# Fitting a helical minibinder to a Listeria bacteriocin immunity protein

The site on this Listeria bacteriocin immunity protein poses a problem of mixed chemistry. Two helical stretches and the loop between them present hydrophobic side chains among polar and charged ones, so a binder has to bury the first kind without stranding the second away from water.

The target sequence, which may be one domain of the protein: MNEKETKIFHYISEAYSDKKIQSNTELAGLLLKYAKMLEEGAEHKLVCVKLSNAISRYLVTHKLQSPEALTKLFDRIQPEAQEYRAEMSVNTWLNIF

The starting design, an 87-residue minibinder: MSESEKEREEARQKAAFKIAMRYIQQALVRGSPEGIEKLKILYEVAKNSPLQKELAKELKRFLRKYNISDEVRRIVKDYIEELEKNQ

All structures and effects described here come from computation, and none has been measured in an experiment. Each step alters the best design so far, called the template, and is compared with it. Changes are always in the binder. The first template is the starting design, whose position on the target is uncertain.

## The binder's first two helices

Step 1 is Phe17→Ile in the first helix, where the phenylalanine has no reliably placed partner. Trading its ring for a branched aliphatic side chain is predicted to destabilize the complex. The variant is not reliably placed either, so contacts cannot explain the loss, and Phe17 stays.

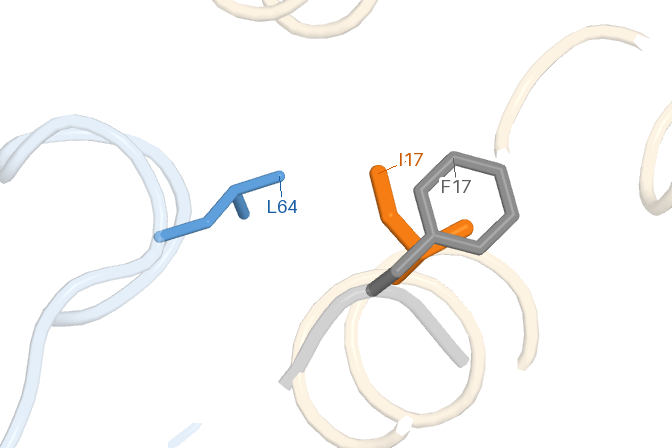
Phe17→Ile near target Leu64, with the old side chain in gray, the new one in orange and target residues in blue. Dashes in these pictures mark polar contacts in a single prediction; only those that persist from model to model count as bonds in the text.

Step 2 pairs Glu34→Asp with Leu42→Phe in the second helix, where neither original residue has dependable contacts. Together they are predicted to destabilize the complex, and both are dropped. Docking remains uncertain, and the shorter acid cannot be judged apart from the bulkier hydrophobic group.

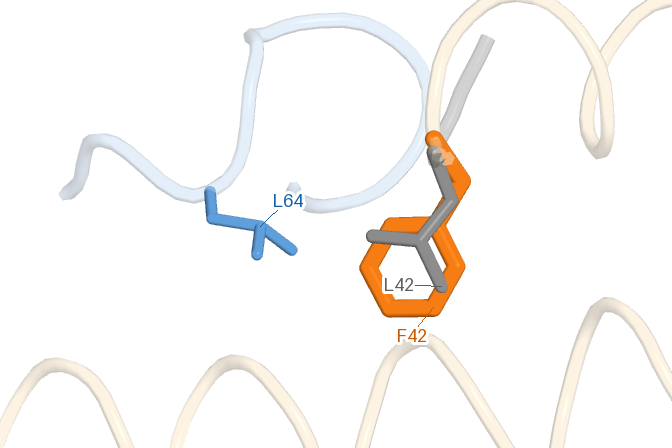
Leu42→Phe near target Leu64.

Step 3, Ile24→Leu, moves the branch point of a first-helix side chain with no established partner. The predicted effect is to destabilize the complex, so isoleucine remains. The binder still has no settled position, which leaves the cause open.

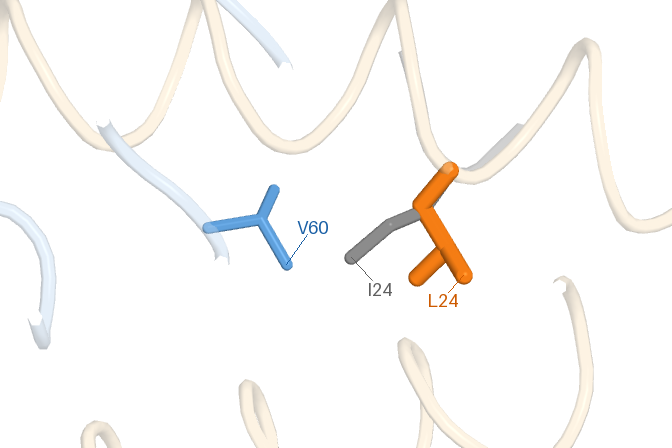
Ile24→Leu near target Val60.

Step 4 makes Ala16→Thr in the first helix, again with no trustworthy contacts for the old residue. This is predicted to destabilize the complex and is set aside. Threonine generally suits a helix less well than alanine, a possible reason that the uncertain model cannot confirm.

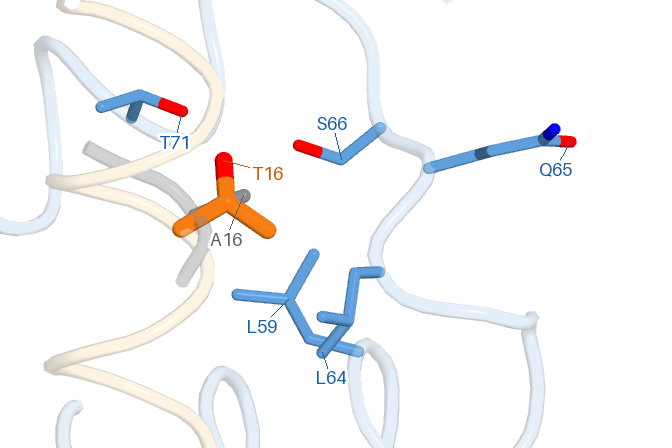
Ala16→Thr near target Leu59, Leu64, Gln65, Ser66 and Thr71.

Step 5 returns to the still unplaced ring at position 17 with Phe17→His. The smaller, more polar ring is predicted to destabilize the complex, and the template is unchanged. No dependable interface emerges to show why.

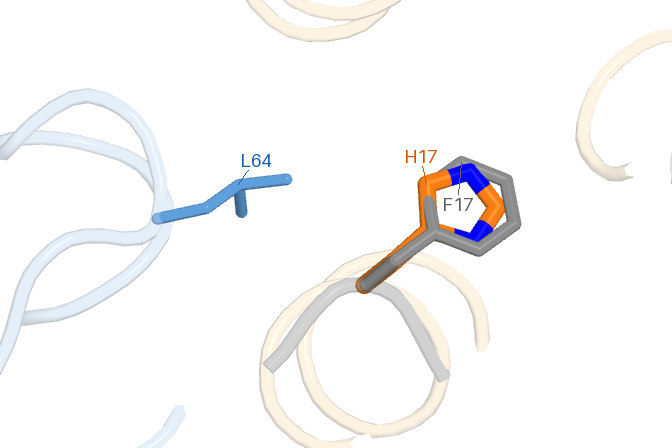
Phe17→His near target Leu64.

Step 6 is Gln26→Arg, late in the first helix, where the glutamine has no reliable partner. The change is predicted to stabilize the complex greatly and enters the template. The binder now takes a defined position, with Arg26 hydrogen bonding to target Asn53 and lying against target Arg85. Two nearby positive charges would normally repel, but arginines can stack their flat ends. That packing and the hydrogen bond probably outweigh the repulsion.

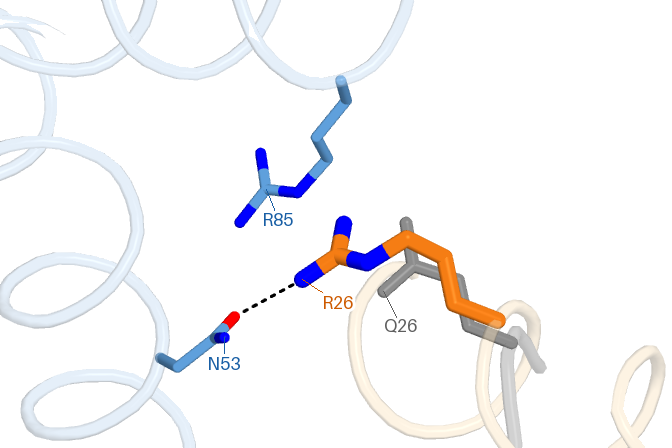
Gln26→Arg with target Asn53 and Arg85.

## The target's loop and its neighbors

Step 7, Arg12→Met, replaces a first-helix residue that hydrogen bonds to the backbone of target Ser66 and rests against Glu68. It is predicted to destabilize the complex severely and is discarded. The binder's position becomes uncertain again. Methionine keeps much of the length but has neither the charge nor the hydrogen bond donors, which suggests that this template depends on a polar hold on the loop.

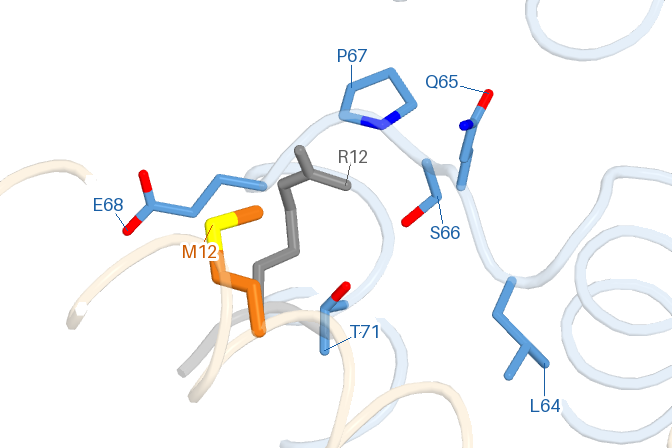
Arg12→Met beside the target stretch from Leu64 to Glu68, and Thr71.

Step 8 combines Arg8→Asn and Leu42→Tyr. Arg8, in the first helix, forms a salt bridge with target Glu68, while Leu42, in the second, sits against target Leu64. A large destabilization of the complex is predicted, and neither change is kept. The defined docking disappears. Losing the charge pair or crowding Leu64 with a polar ring could each be responsible.

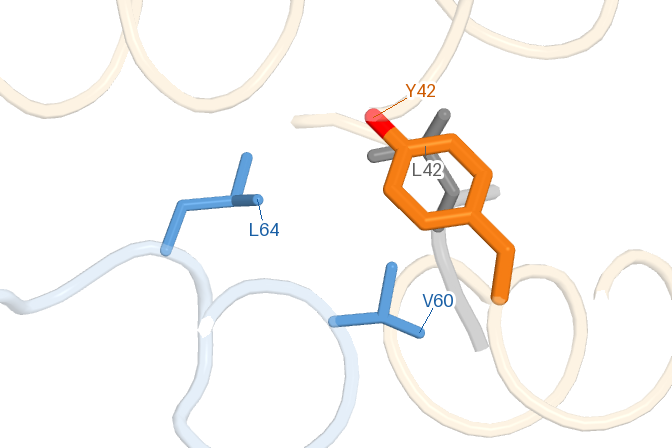
Leu42→Tyr with target Val60 and Leu64.

Step 9 is Met21→Phe, at a first-helix position with no persistent target contact. It is predicted to destabilize the complex, so Met21 stays. The phenylalanine finds no partner either, and binder Tyr23 loses its packing against target Asn53. The effect may be indirect, with the rigid ring shifting how the helix sits.

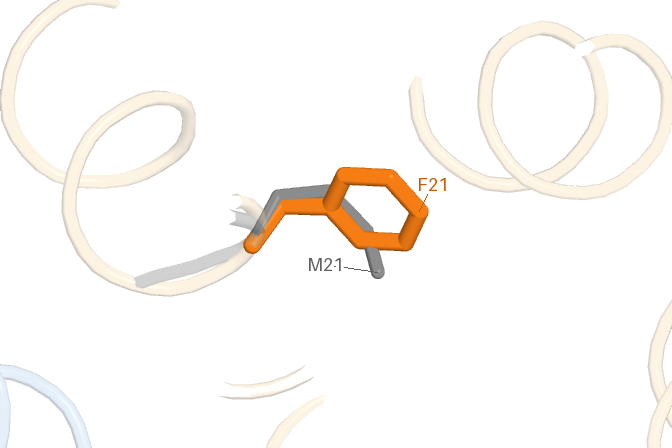
Met21→Phe, with no target residue close enough to be drawn.

Step 10 brings Glu9→Ser and Ile19→Trp to the first helix. Glu9 only grazes target Gln65, whereas Ile19 nestles among target Ser56, Leu59, Thr71 and Phe74. The pair is predicted to destabilize the complex sharply and is dropped. The variant can no longer be placed reliably. Tryptophan may be too large for the space that isoleucine fills, although the serine's share is unknown.

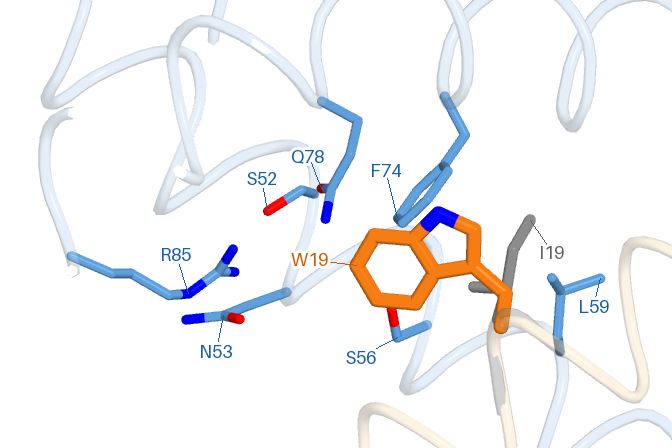
Ile19→Trp, with the variant laid onto the template's pose, among target residues including Ser56, Leu59 and Phe74.

Step 11 joins Gln13→Leu in the first helix with Ile41→Met in the second. Gln13 brushes target Gln65, and Ile41 lies against target Val60. This combination is predicted to stabilize the complex, and both changes join the template. Leu13 now packs against target Leu64, and Met41 reaches Thr61 as well as Val60, while binder Arg12 stops leaning on Glu68. Broader nonpolar coverage is the likely benefit, but it cannot be divided between the two changes.

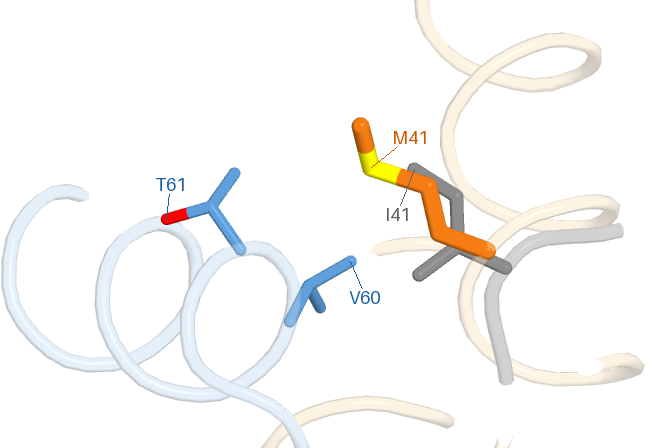
Ile41→Met with target Val60 and Thr61.

## Along the binder's first helix

Step 12 is Ala15→Lys, where the alanine makes no lasting contact with the target. The change is predicted to stabilize the complex and is carried forward. Lys15 runs along target Thr71 and forms a salt bridge with Asp75. Its carbon chain and charged tip appear to suit a surface where a small side chain lies next to an acid, both beyond the reach of alanine.

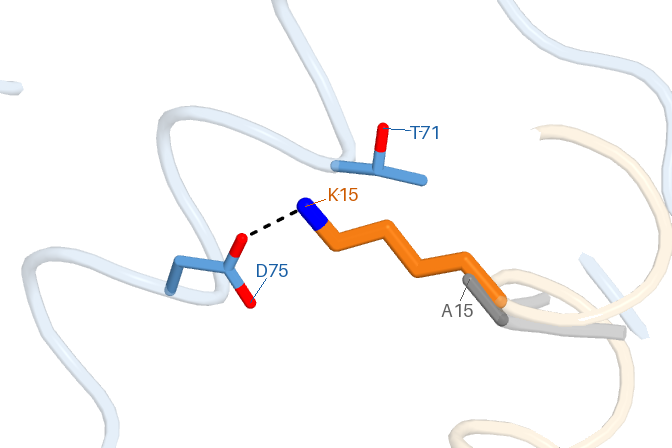
Ala15→Lys with target Thr71 and Asp75.

Step 13, Val29→Ala, trims a residue near the end of the helix that has no steady partner on the target. Predicted stability is essentially unchanged, and the template keeps valine. Alanine makes no steady contact either, so there is probably little here to lose.

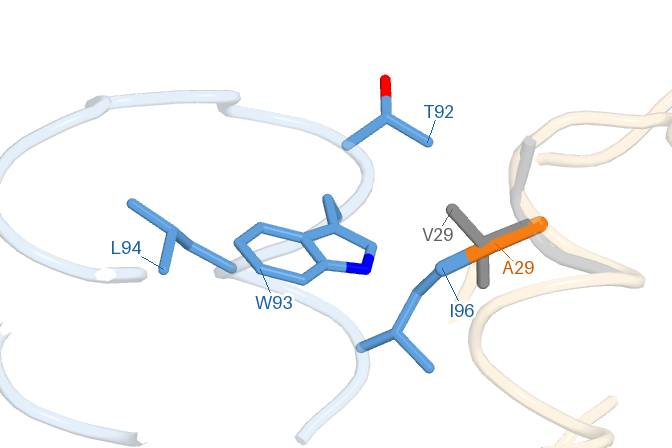
Val29→Ala near target Thr92, Trp93, Leu94 and Ile96.

Step 14 tries Phe17→His on the current template, in which the phenylalanine rests against target Leu64. It is predicted to destabilize the complex, as in step 5, and is not adopted. Histidine only skims Leu64. Since isoleucine also fell short earlier, the position seems to favor a large nonpolar ring, with neither a ring nor hydrophobicity sufficient alone.

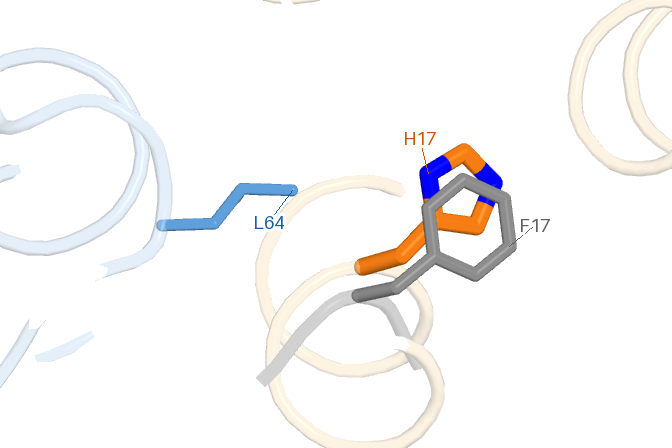
Phe17→His with target Leu64.

Step 15 is Tyr23→Asn, replacing a ring that lies across target Asn53, Ser56 and Arg57. The complex is predicted to be strongly destabilized, and Tyr23 stays. Asn23 hydrogen bonds to Asn53 and still touches Ser56, but no longer reaches Arg57. Binder Arg26 loses its own hydrogen bond to Asn53, and binder Lys38 comes close to the like charge of Arg57. The new bond apparently cannot repay the loss of a broad ring and the disturbance around it.

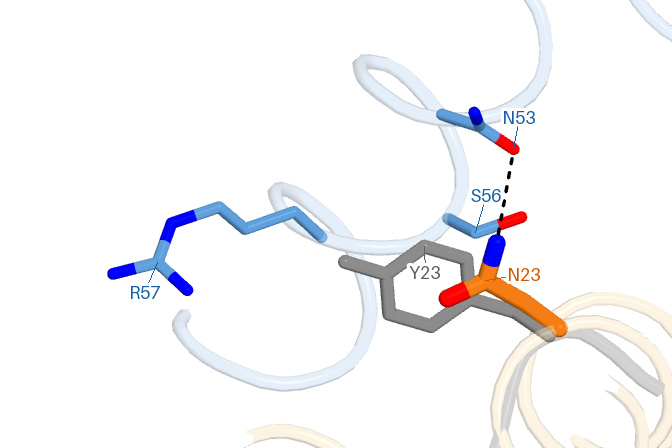
Tyr23→Asn with target Asn53, Ser56 and Arg57.

Step 16, Arg30→His, alters a residue at the end of the helix with no consistent target contact. It is predicted to leave the complex about as stable as before, and Arg30 is retained. Histidine also stays unengaged, which suggests that this position lies outside the working interface.

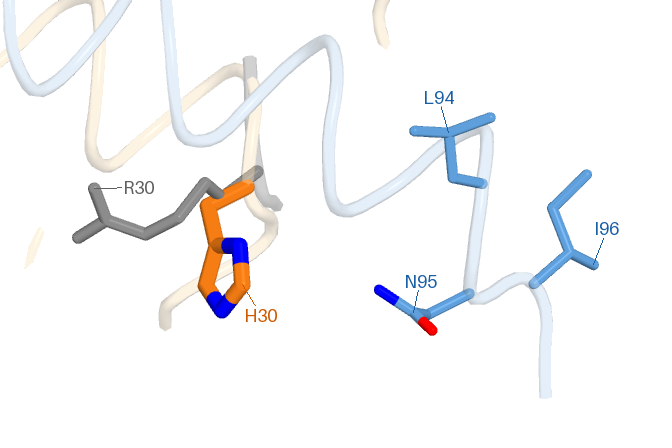
Arg30→His near target Leu94, Asn95 and Ile96.

## Around Val60 and the polar flanks

Step 17 couples Arg22→Gln in the first helix with Lys38→Arg in the second. Arg22 has no regular partner, and Lys38 lies against target Val60. The two are predicted to destabilize the complex and are left out. Gln22 gains a hydrogen bond to target Gln78, and Arg38 keeps the Val60 contact. These contacts do not explain the loss, nor can it be assigned to either change.

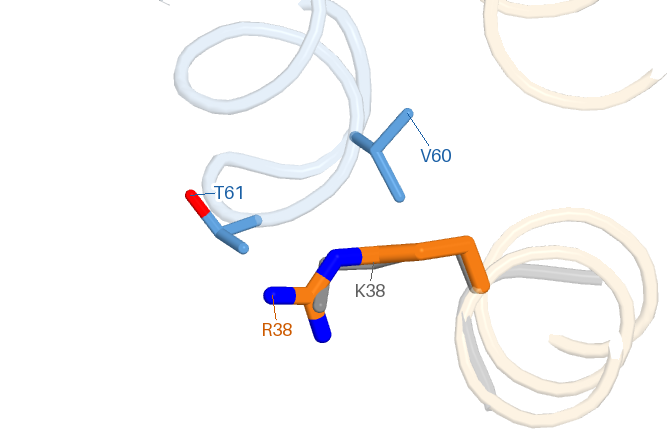
Lys38→Arg with target Val60 and Thr61.

Step 18 makes Lys15→Ala and Arg26→Gln, restoring two starting residues in the first helix. Lys15 touches target Thr71 and pairs with Asp75, while Arg26 bonds to target Asn53 and rests on Arg85. The reversal is predicted to destabilize the complex greatly, so the template stands. Ala15 has no lasting contact, and Gln26 makes only glancing ones with Asn53 and Arg85. Both losses probably matter, given the separate gains in steps 6 and 12.

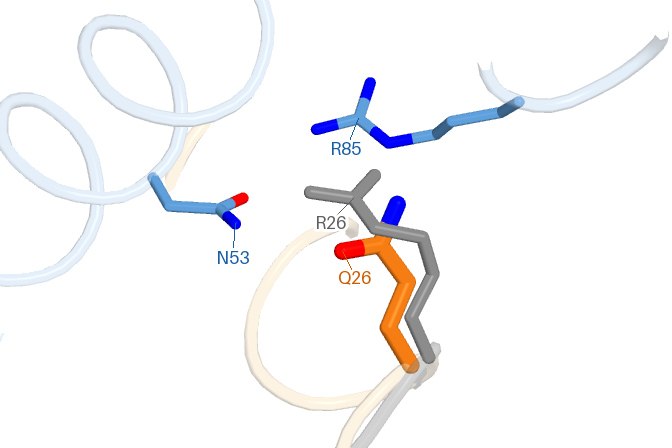
Arg26→Gln with target Asn53 and Arg85.

Step 19 is Lys38→Tyr, at the second-helix position that leans on target Val60. It is predicted neither to stabilize nor to destabilize the complex appreciably, and lysine stays. Tyr38 covers target Arg57 as well as Val60. Binder Tyr23 gains a hydrogen bond to Arg57, and binder Arg12 gains one to the backbone of Leu64. The added contacts bring no net benefit, perhaps because these polar groups must give up water to make them.

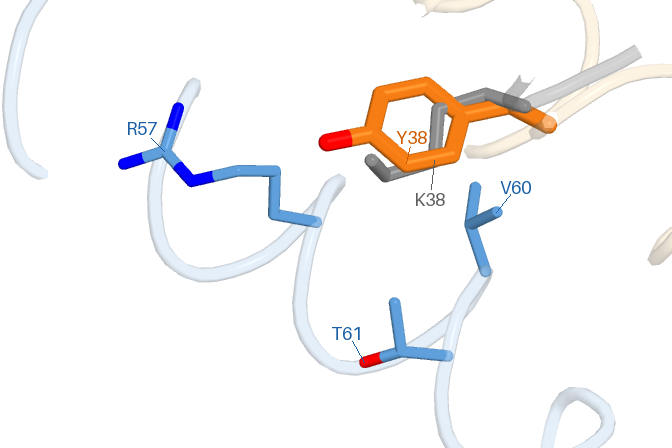
Lys38→Tyr with target Arg57, Val60 and Thr61.

## What the target wants from a binder

The best design is the template left by step 12, carrying Gln13→Leu, Ala15→Lys, Gln26→Arg and Ile41→Met. It has a confidently modelled interface and is predicted to form a far more stable complex than the starting design.

Its sequence: MSESEKEREEARLKKAFKIAMRYIQRALVRGSPEGIEKLKMLYEVAKNSPLQKELAKELKRFLRKYNISDEVRRIVKDYIEELEKNQ

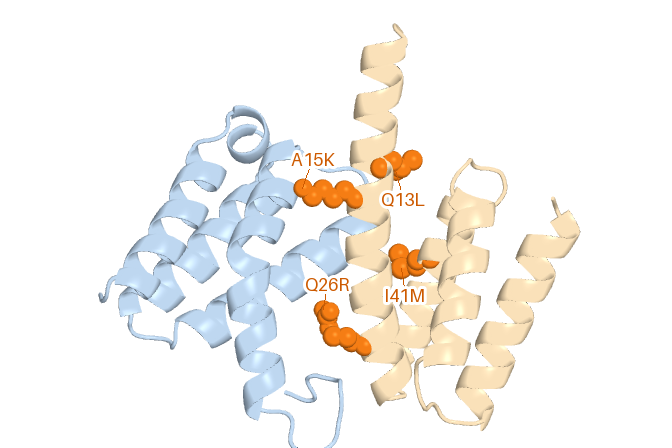
The final complex, with the target in pale blue, the binder in pale orange and the side chains that differ from the start as orange spheres.

The predictions favor a nonpolar center built around target Leu64, which meets binder Leu13, Ala16, Phe17, Leu42 and Val45. Position 17 does best with a large nonpolar ring, and position 16 with alanine over threonine. Beside this center, the medium-sized aliphatic Ile19 fits among target Ser56, Leu59, Thr71 and Phe74. The flexible Met41 covers target Val60 and Thr61, and position 38 accepts either lysine or tyrosine against Val60.

At the polar margins, the predictions favor side chains with enough reach to pack as well as bond. These are lysine at 15 for target Thr71 and Asp75, and arginine at 26 for Asn53 and Arg85, with a broad aromatic ring at 23 spanning Asn53, Ser56 and Arg57. Arginine at 12 is also worth preserving on the evidence of an earlier template, although it is not among the final design's steady contacts.

The models argue against small replacements at 15 or 23, a return to glutamine at 26, and phenylalanine at 21, even though that position does not touch the target. Bulky rings at 19 and 42 are suspect too, but were tried only alongside other changes. The substitutions tried at 29 and 30 make little difference, and an extra hydrogen bond does not by itself promise a gain in predicted stability.